# Side-chain replacements in a minibinder against a bacterial recombinase

The target was a bacterial protein containing a resolvase/invertase-type recombinase catalytic domain. Its site consisted mainly of two helices and the segment joining them, with hydrophobic side chains bordered by charged ones.

Target sequence: MKKIGYIKASLKEEVEEQSESLIAAGCSKIYVEPVNNFNFQNKVKLAQVIEILKSKDTLAVTRLSILSSSVQTLLELMFTLEEKEIILEATKQQYISSNSYNLDELLFFLSEFIEDIRVEKQAAGIQKAKDECRRLGRPPKLSHKEVLKAIELKQNNTSQQVANRFGVGRSTLYRHIAKYKEAS

Starting minibinder, 64 residues: MPPRFSNSPRMREAHDDLAARIRRRLRENNLSGGRFTRFFRSFLIEEFVGFEERLDEIAREEAQ

Computed backbone of the complex, before any changes:
Amino acid sequence: MKKIGYIKASLKEEVEEQSESLIAAGCSKIYVEPVNNFNFQNKVKLAQVIEILKSKDTLAVTRLSILSSSVQTLLELMFTLEEKEIILEATKQQYISSNSYNLDELLFFLSEFIEDIRVEKQAAGIQKAKDECRRLGRPPKLSHKEVLKAIELKQNNTSQQVANRFGVGRSTLYRHIAKYKEAS
Amino acid sequence: MPPRFSNSPRMREAHDDLAARIRRRLRENNLSGGRFTRFFRSFLIEEFVGFEERLDEIAREEAQ
Repeated sequence: MKKIGYIKASLKEEVEEQSESLIAAGCSKIYVEPVNNFNFQNKVKLAQVIEILKSKDTLAVTRLSILSSSVQTLLELMFTLEEKEIILEATKQQYISSNSYNLDELLFFLSEFIEDIRVEKQAAGIQKAKDECRRLGRPPKLSHKEVLKAIELKQNNTSQQVANRFGVGRSTLYRHIAKYKEAS
Repeated sequence: MPPRFSNSPRMREAHDDLAARIRRRLRENNLSGGRFTRFFRSFLIEEFVGFEERLDEIAREEAQ
């Protein structure tokens, strides 16, 4: 039996924070959904992870909201995992699908998911409005100090992990690093 | 005791209504609870989709 972790970039949790939680939960491998998937609805890595999981294996995330942006899609996924006898764990919610829960606990886990999705959608809308308001005087997305830290972190981390840590896409990270190297 | 859902009284009421409808369906089918994936799938999807829509409505009204 193995436990496989799945990470997706989130405004609430950095990739490193998610990774720490999943390692502590005993994940033998951790997969990260690429940040530059335009709409996050194309979860190619998640689909691949589900294909390699076998009966009595565990799929672990920090929160159920990592798996889906709608309650319907989440429930359909949960039904699919149950049919395959795959255990689902949400480490920060203390949810494990093989445990017995009373109805209030089950409702709370799903209600937490719905609230997490609402908050994420609201925060994404606010960020989009800020980006549109800043078009004429756009500041750099990474400060000089943050670029130096990013260069240091790339020595021991993937470019995606570093980009997620600073809340930027990989192309933005590369652009800032390239600009710094040209100036030096 | 389970944690309180939301600080909004209206959202807590919507959550209580959802719980009541699910409890009624469990009794009608002689189920005592457990993993929610053991419920009727279409029923659960409909109830939680309706709940999600109700929460969005309440949030919009409270933001006014």

All structures and binding effects described here were predicted by computation, not measured.

Initially, the binder's first helix lay against target Leu103 and Leu107, its second ran across target Val71, Leu75, Phe79 and Ile114, and the intervening loop supplied Phe36. Each trial modified the best design so far, called the parent.

## Trial 1: p.Arg35Phe/p.Phe36Gln/p.Phe51Thr

The p.Arg35Phe/p.Phe36Gln/p.Phe51Thr variant was predicted to bind worse than the starting design. Binder position 35 exchanged a hydrogen bond to the target's Ser97 backbone for packing against Leu103 and Leu106. Polar Gln36 abandoned the target's hydrophobic cluster of Met78, Tyr95, Leu106 and Leu110, while Thr51 lost target Ile114. Lost packing was a plausible cause, although no replacement was isolated.

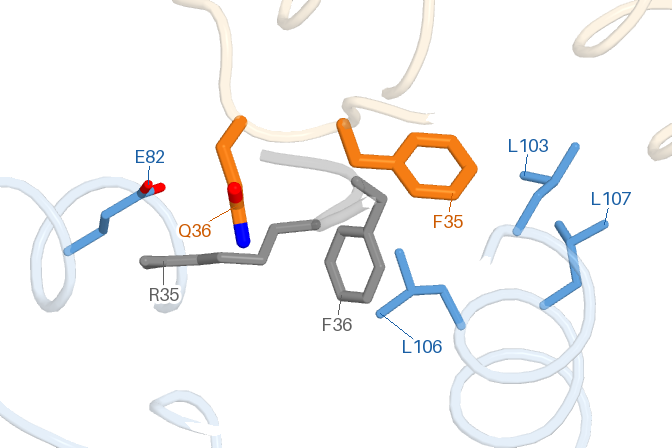
Replacements p.Arg35Phe/p.Phe36Gln, with old side chains gray, new ones orange, and target Glu82, Leu103, Leu106 and Leu107 blue. Throughout, dashed lines are the polar contacts of just the one model drawn; some don't hold up in repeat predictions, and the text doesn't count them.

## Trial 2: p.Phe51Met

Replacement p.Phe51Met gave a poorer predicted binder. In the binder's second helix, Phe51 had rested on target Ile114, which methionine only grazed, and binder Glu52 also lost that contact. The flexible chain probably covered Ile114 less well than the ring.

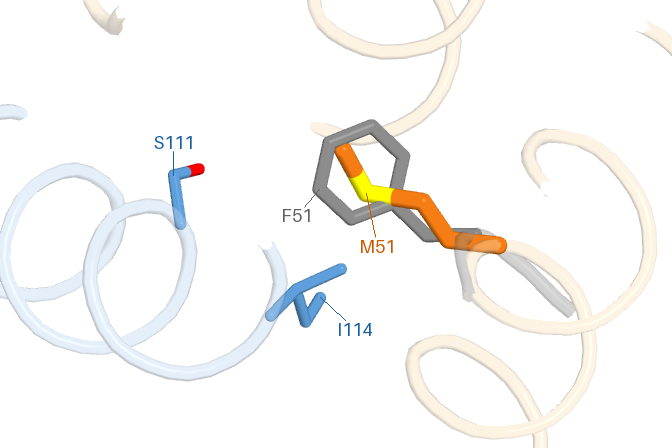
Replacement p.Phe51Met beside target Ser111 and Ile114.

## Trial 3: p.Glu52Ile

With p.Glu52Ile, the design was predicted to bind worse. Binder Glu52 had lain against target Val71 and Ile114. Isoleucine might seem suited to such neighbours, but the variant could not be placed reliably, leaving the result unexplained.

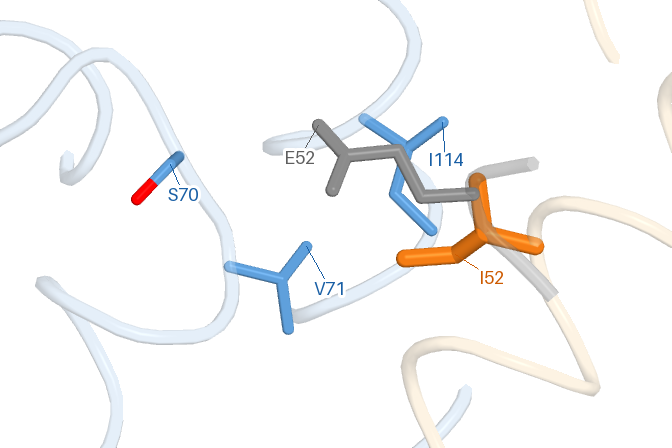
Replacement p.Glu52Ile near target Ser70, Val71 and Ile114.

## Trial 4: p.Phe36Ala/p.Arg41Lys/p.Glu52Leu

Combining p.Phe36Ala/p.Arg41Lys/p.Glu52Leu produced a far poorer predicted binder. Alanine removed the ring that had occupied the target's Met78 cluster, while the other replacements altered residues contacting target Phe79 and Glu83, and Val71 and Ile114, respectively. No dependable model of the complex emerged, and the loss could not be apportioned.

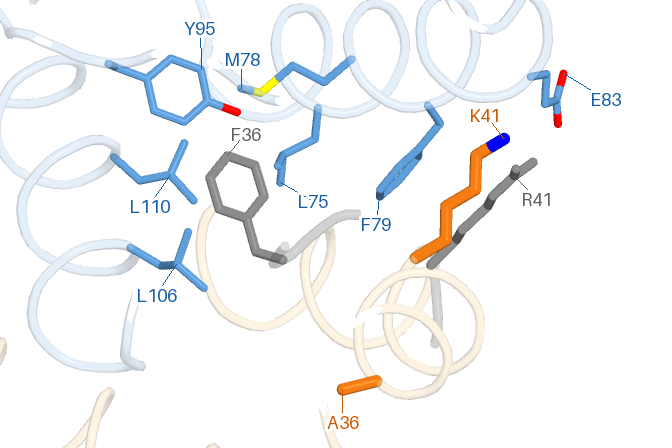
Replacements p.Phe36Ala/p.Arg41Lys overlaid on the parent's pose, near target Met78, Phe79, Glu83 and Tyr95.

## Trial 5: p.Arg41Lys

Alone, p.Arg41Lys left predicted binding about unchanged, so the starting design remained the parent. Lysine, in the second helix, kept the packing against target Phe79 but lost the salt bridge to Glu83. Binder Arg38 took over that bridge, perhaps compensating. The preceding loss thus pointed toward binder positions 36 and 52.

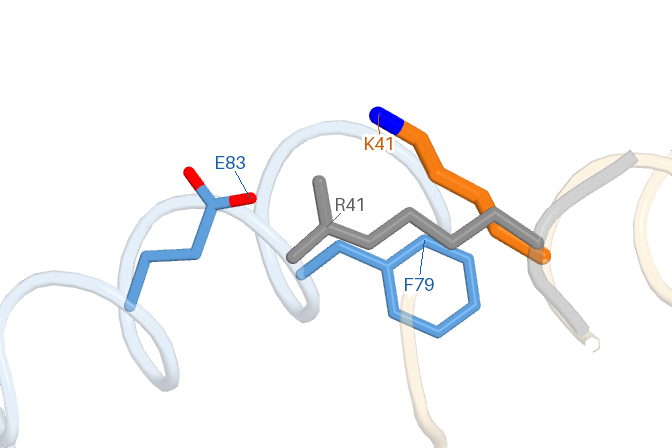
Replacement p.Arg41Lys with target Phe79 and Glu83.

## Trial 6: p.Leu55Tyr

The p.Leu55Tyr variant was predicted to bind better and became the parent. Late in the second helix, leucine had only brushed target Ile114 and Arg118. Tyrosine packed against target Ile114 and Glu115 and hydrogen-bonded to the latter, suggesting that a ring with a polar tip suited this mixed surface. The binder also shifted, bringing its Met1, Ala19 and Ala59 against target Phe108, Leu103 and Arg118, respectively.

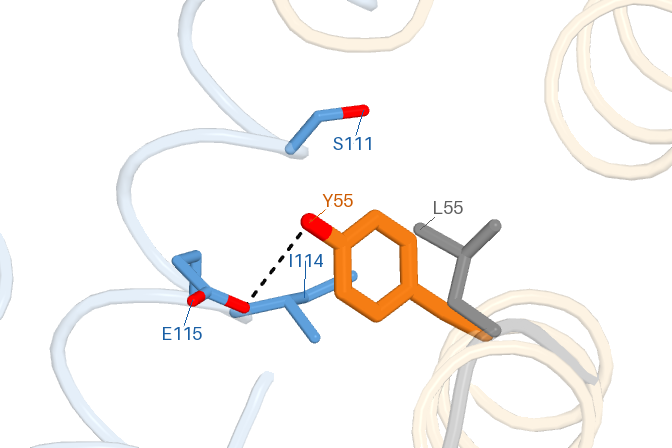
Replacement p.Leu55Tyr beside target Ser111, Ile114 and Glu115.

## Trial 7: p.Arg4Pro

Introducing p.Arg4Pro made a poorer predicted binder than the new parent. Either residue, in the binder's amino-terminal loop, touched target Phe108. Elsewhere, binder Ala19 lost target Leu103 and binder Phe36 gained target Leu106. These small differences offered no clear explanation.

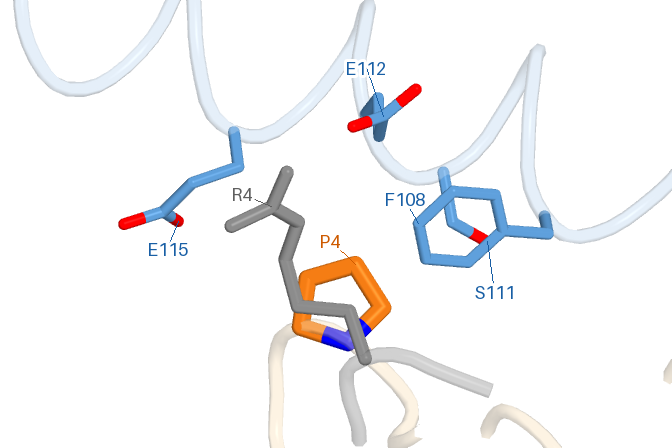
Replacement p.Arg4Pro near target Phe108, Ser111, Glu112 and Glu115.

## Trial 8: p.Phe51Tyr

The design carrying p.Phe51Tyr was predicted to bind worse. Tyrosine preserved the contact with target Ile114 and added a hydrogen bond to Ser111, but the binder moved. Accommodating the hydroxyl may have cost more than the bond returned.

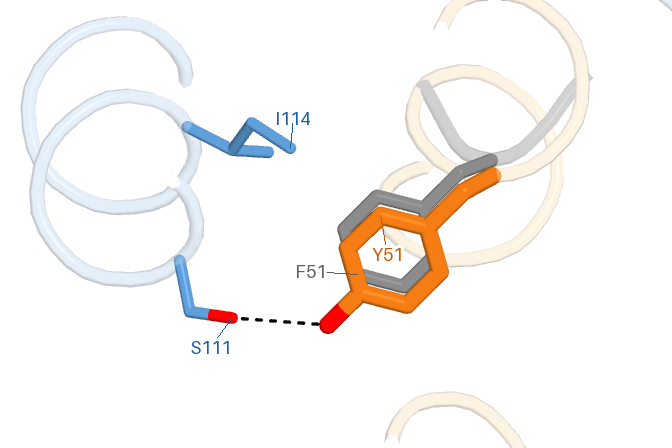
Replacement p.Phe51Tyr with target Ser111 and Ile114.

## Trial 9: p.Phe48Leu

A far poorer predicted binder resulted from p.Phe48Leu. From the middle of the second helix, Phe48 had reached target Val71, Leu75, Leu107 and Leu110. Leucine retained only Leu75 and Leu110, and the binder repositioned. The shorter, branched chain apparently could not span this hydrophobic patch.

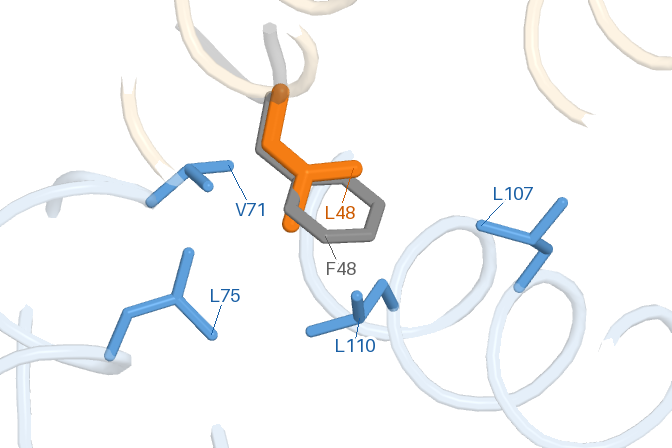
Replacement p.Phe48Leu among target Val71, Leu75, Leu107 and Leu110.

## Trial 10: p.Phe48Met

With p.Phe48Met, the design was predicted to bind better, and the replacement was carried forward. Like leucine, methionine gave up target Leu107, but it held Val71 alongside Leu75 and Leu110. Reach and flexibility therefore seemed more important than aromaticity. Among other adjustments, binder Ile22 picked up target Leu107, and binder Phe36 gained target Phe79 and Leu106.

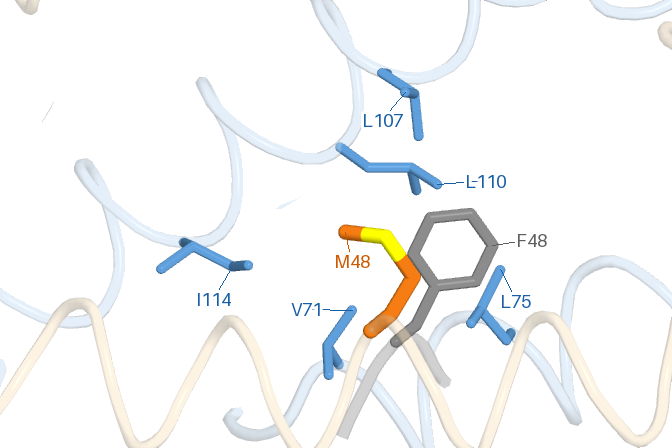
Replacement p.Phe48Met among target Val71, Leu75, Leu107, Leu110 and Ile114.

## Trial 11: p.Leu44Arg

The p.Leu44Arg variant was predicted to bind far worse. Leu44, in the second helix, had rested against target Leu75. Burying a charge there was probably costly, although the variant's placement was too uncertain to show new contacts.

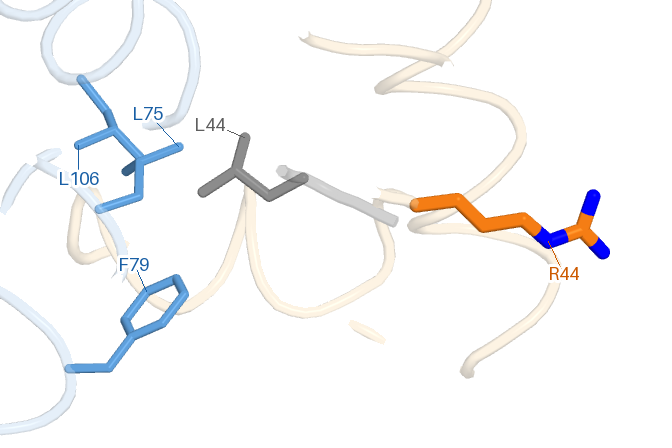
Replacement p.Leu44Arg overlaid on the parent's pose, near target Leu75, Phe79 and Leu106.

## Trial 12: p.Ile22Val/p.Gly34Arg/p.Arg41Lys

Together, p.Ile22Val/p.Gly34Arg/p.Arg41Lys yielded a better predicted binder, which became the parent. In the loop, Arg34 formed a backbone-to-backbone hydrogen bond with target Tyr101, which glycine had scarcely touched. Binder Arg35 bonded to the target's Ser98 backbone, and binder Phe36 gained target Tyr95. In the first helix, Val22 kept target Leu103 but lost Leu107, while binder Lys41 kept target Phe79 but lost salt bridges to Glu82 and Glu83. Closer seating of the loop may have helped, but no single replacement could be credited.

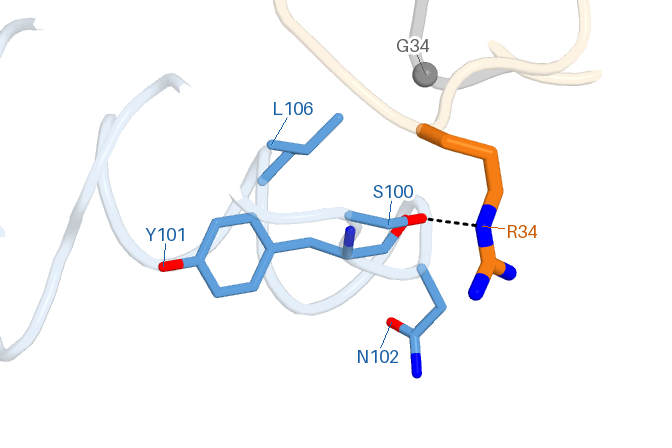
Replacement p.Gly34Arg beside target Ser100, Tyr101, Asn102 and Leu106.

## Trial 13: p.Glu52Gln

After p.Glu52Gln, the design was predicted to bind worse. Glutamine still lay against target Val71 and Ile114 but lacked the hydrogen bond to the Val71 backbone that glutamate made in this parent. The binder's loop also lost its bonds to target Tyr101 and Ser98. Together with trial 3, this suggested that the carboxylate mattered beyond packing.

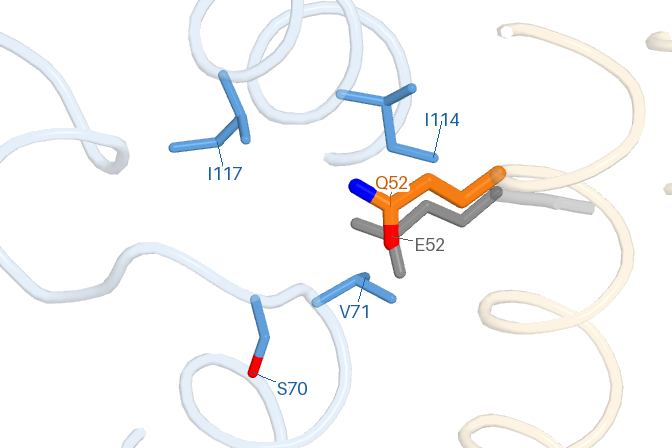
Replacement p.Glu52Gln near target Ser70, Val71, Ile114 and Ile117.

## Trial 14: p.Pro2Arg/p.His15Phe/p.Phe36Leu

The combination p.Pro2Arg/p.His15Phe/p.Phe36Leu was a poorer predicted binder. Binder position 2 made no lasting contact before or after, and Phe15, in the first helix, packed against target Leu107, Phe108 and Ser111, which histidine had only skimmed. Binder Leu36 kept target Met78 but traded Tyr95, Leu106 and Leu110 for Phe79 and Glu82, and the loop's bonds to target Tyr101 and Ser98 disappeared. Disturbing the loop may have outweighed the added packing, though the replacements were not separated.

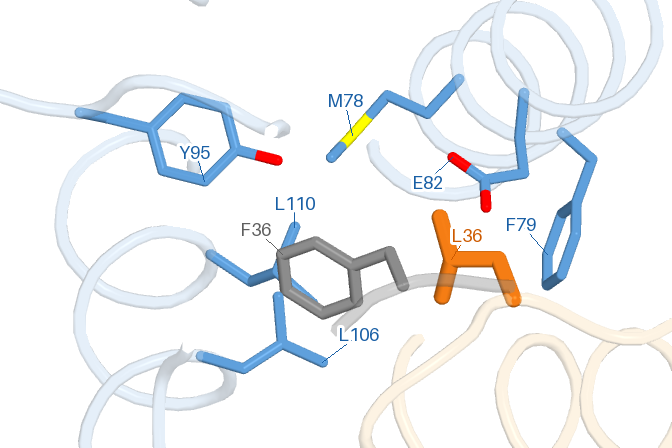
Replacement p.Phe36Leu with target Met78, Phe79, Glu82, Tyr95, Leu106 and Leu110.

## Trial 15: p.Arg4Pro

On the current parent, p.Arg4Pro gave a design predicted to bind worse. Proline touched target Phe108 and removed a positive charge near target Arg118, but binder Arg60 then approached that same arginine. The binder's central loop also lost its bonds to target Tyr101 and Ser98 and its packing against Tyr95. As in trial 7, local contacts did not explain the result; proline may have restricted the backbone unfavourably.

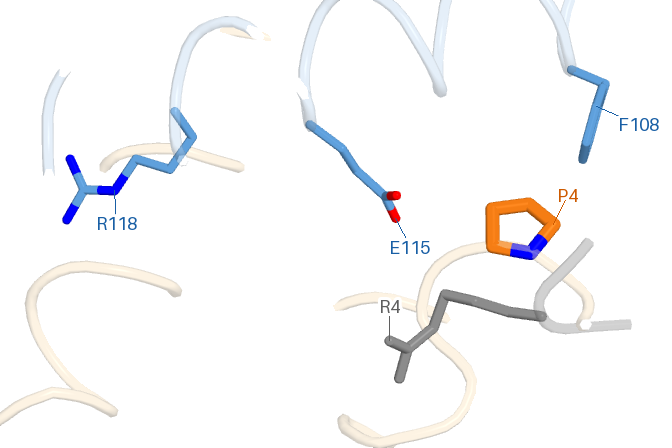
Replacement p.Arg4Pro near target Phe108, Glu115 and Arg118.

## The design with p.Ile22Val/p.Gly34Arg/p.Arg41Lys/p.Phe48Met/p.Leu55Tyr

The best design came from trial 12 and retained the replacements from trials 6 and 10. It was predicted to bind far better than the starting design, with a confidently modelled interface.

Final sequence: MPPRFSNSPRMREAHDDLAARVRRRLRENNLSGRRFTRFFKSFLIEEMVGFEERYDEIAREEAQ

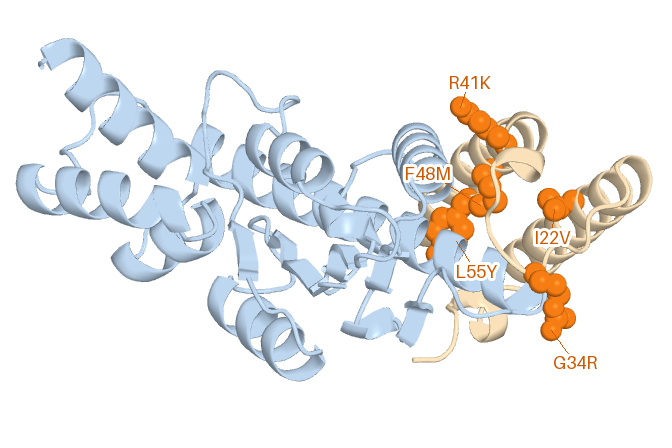
The final complex, with the target pale blue, the binder pale orange and replaced side chains as orange spheres.

## What the target wanted from a binder

The predictions favoured a hydrophobic core: binder Phe36 in the target's Met78 cluster, Leu44 and Ile45 over target Leu75, a long, flexible Met48 spanning target Val71 to Leu110, and Phe51 on target Ile114. Aliphatic residues at binder positions 18, 22 and 26 covered target Leu107 and Leu103. Around this core, they favoured hydrogen bonds from binder Tyr55 to target Glu115, from binder Glu52 to the target's Val71 backbone, and from the loop to the target's Ser98 and Tyr101 backbones. Binder position 41 accepted arginine or lysine.

In the binder, the predictions most strongly disfavoured arginine at 44 and leucine at 48 among single replacements. They also went against methionine or tyrosine at 51, the neutral residues tried at 52, and proline at 4. Every variant lacking Phe36 was a poorer predicted binder, although each carried other replacements too.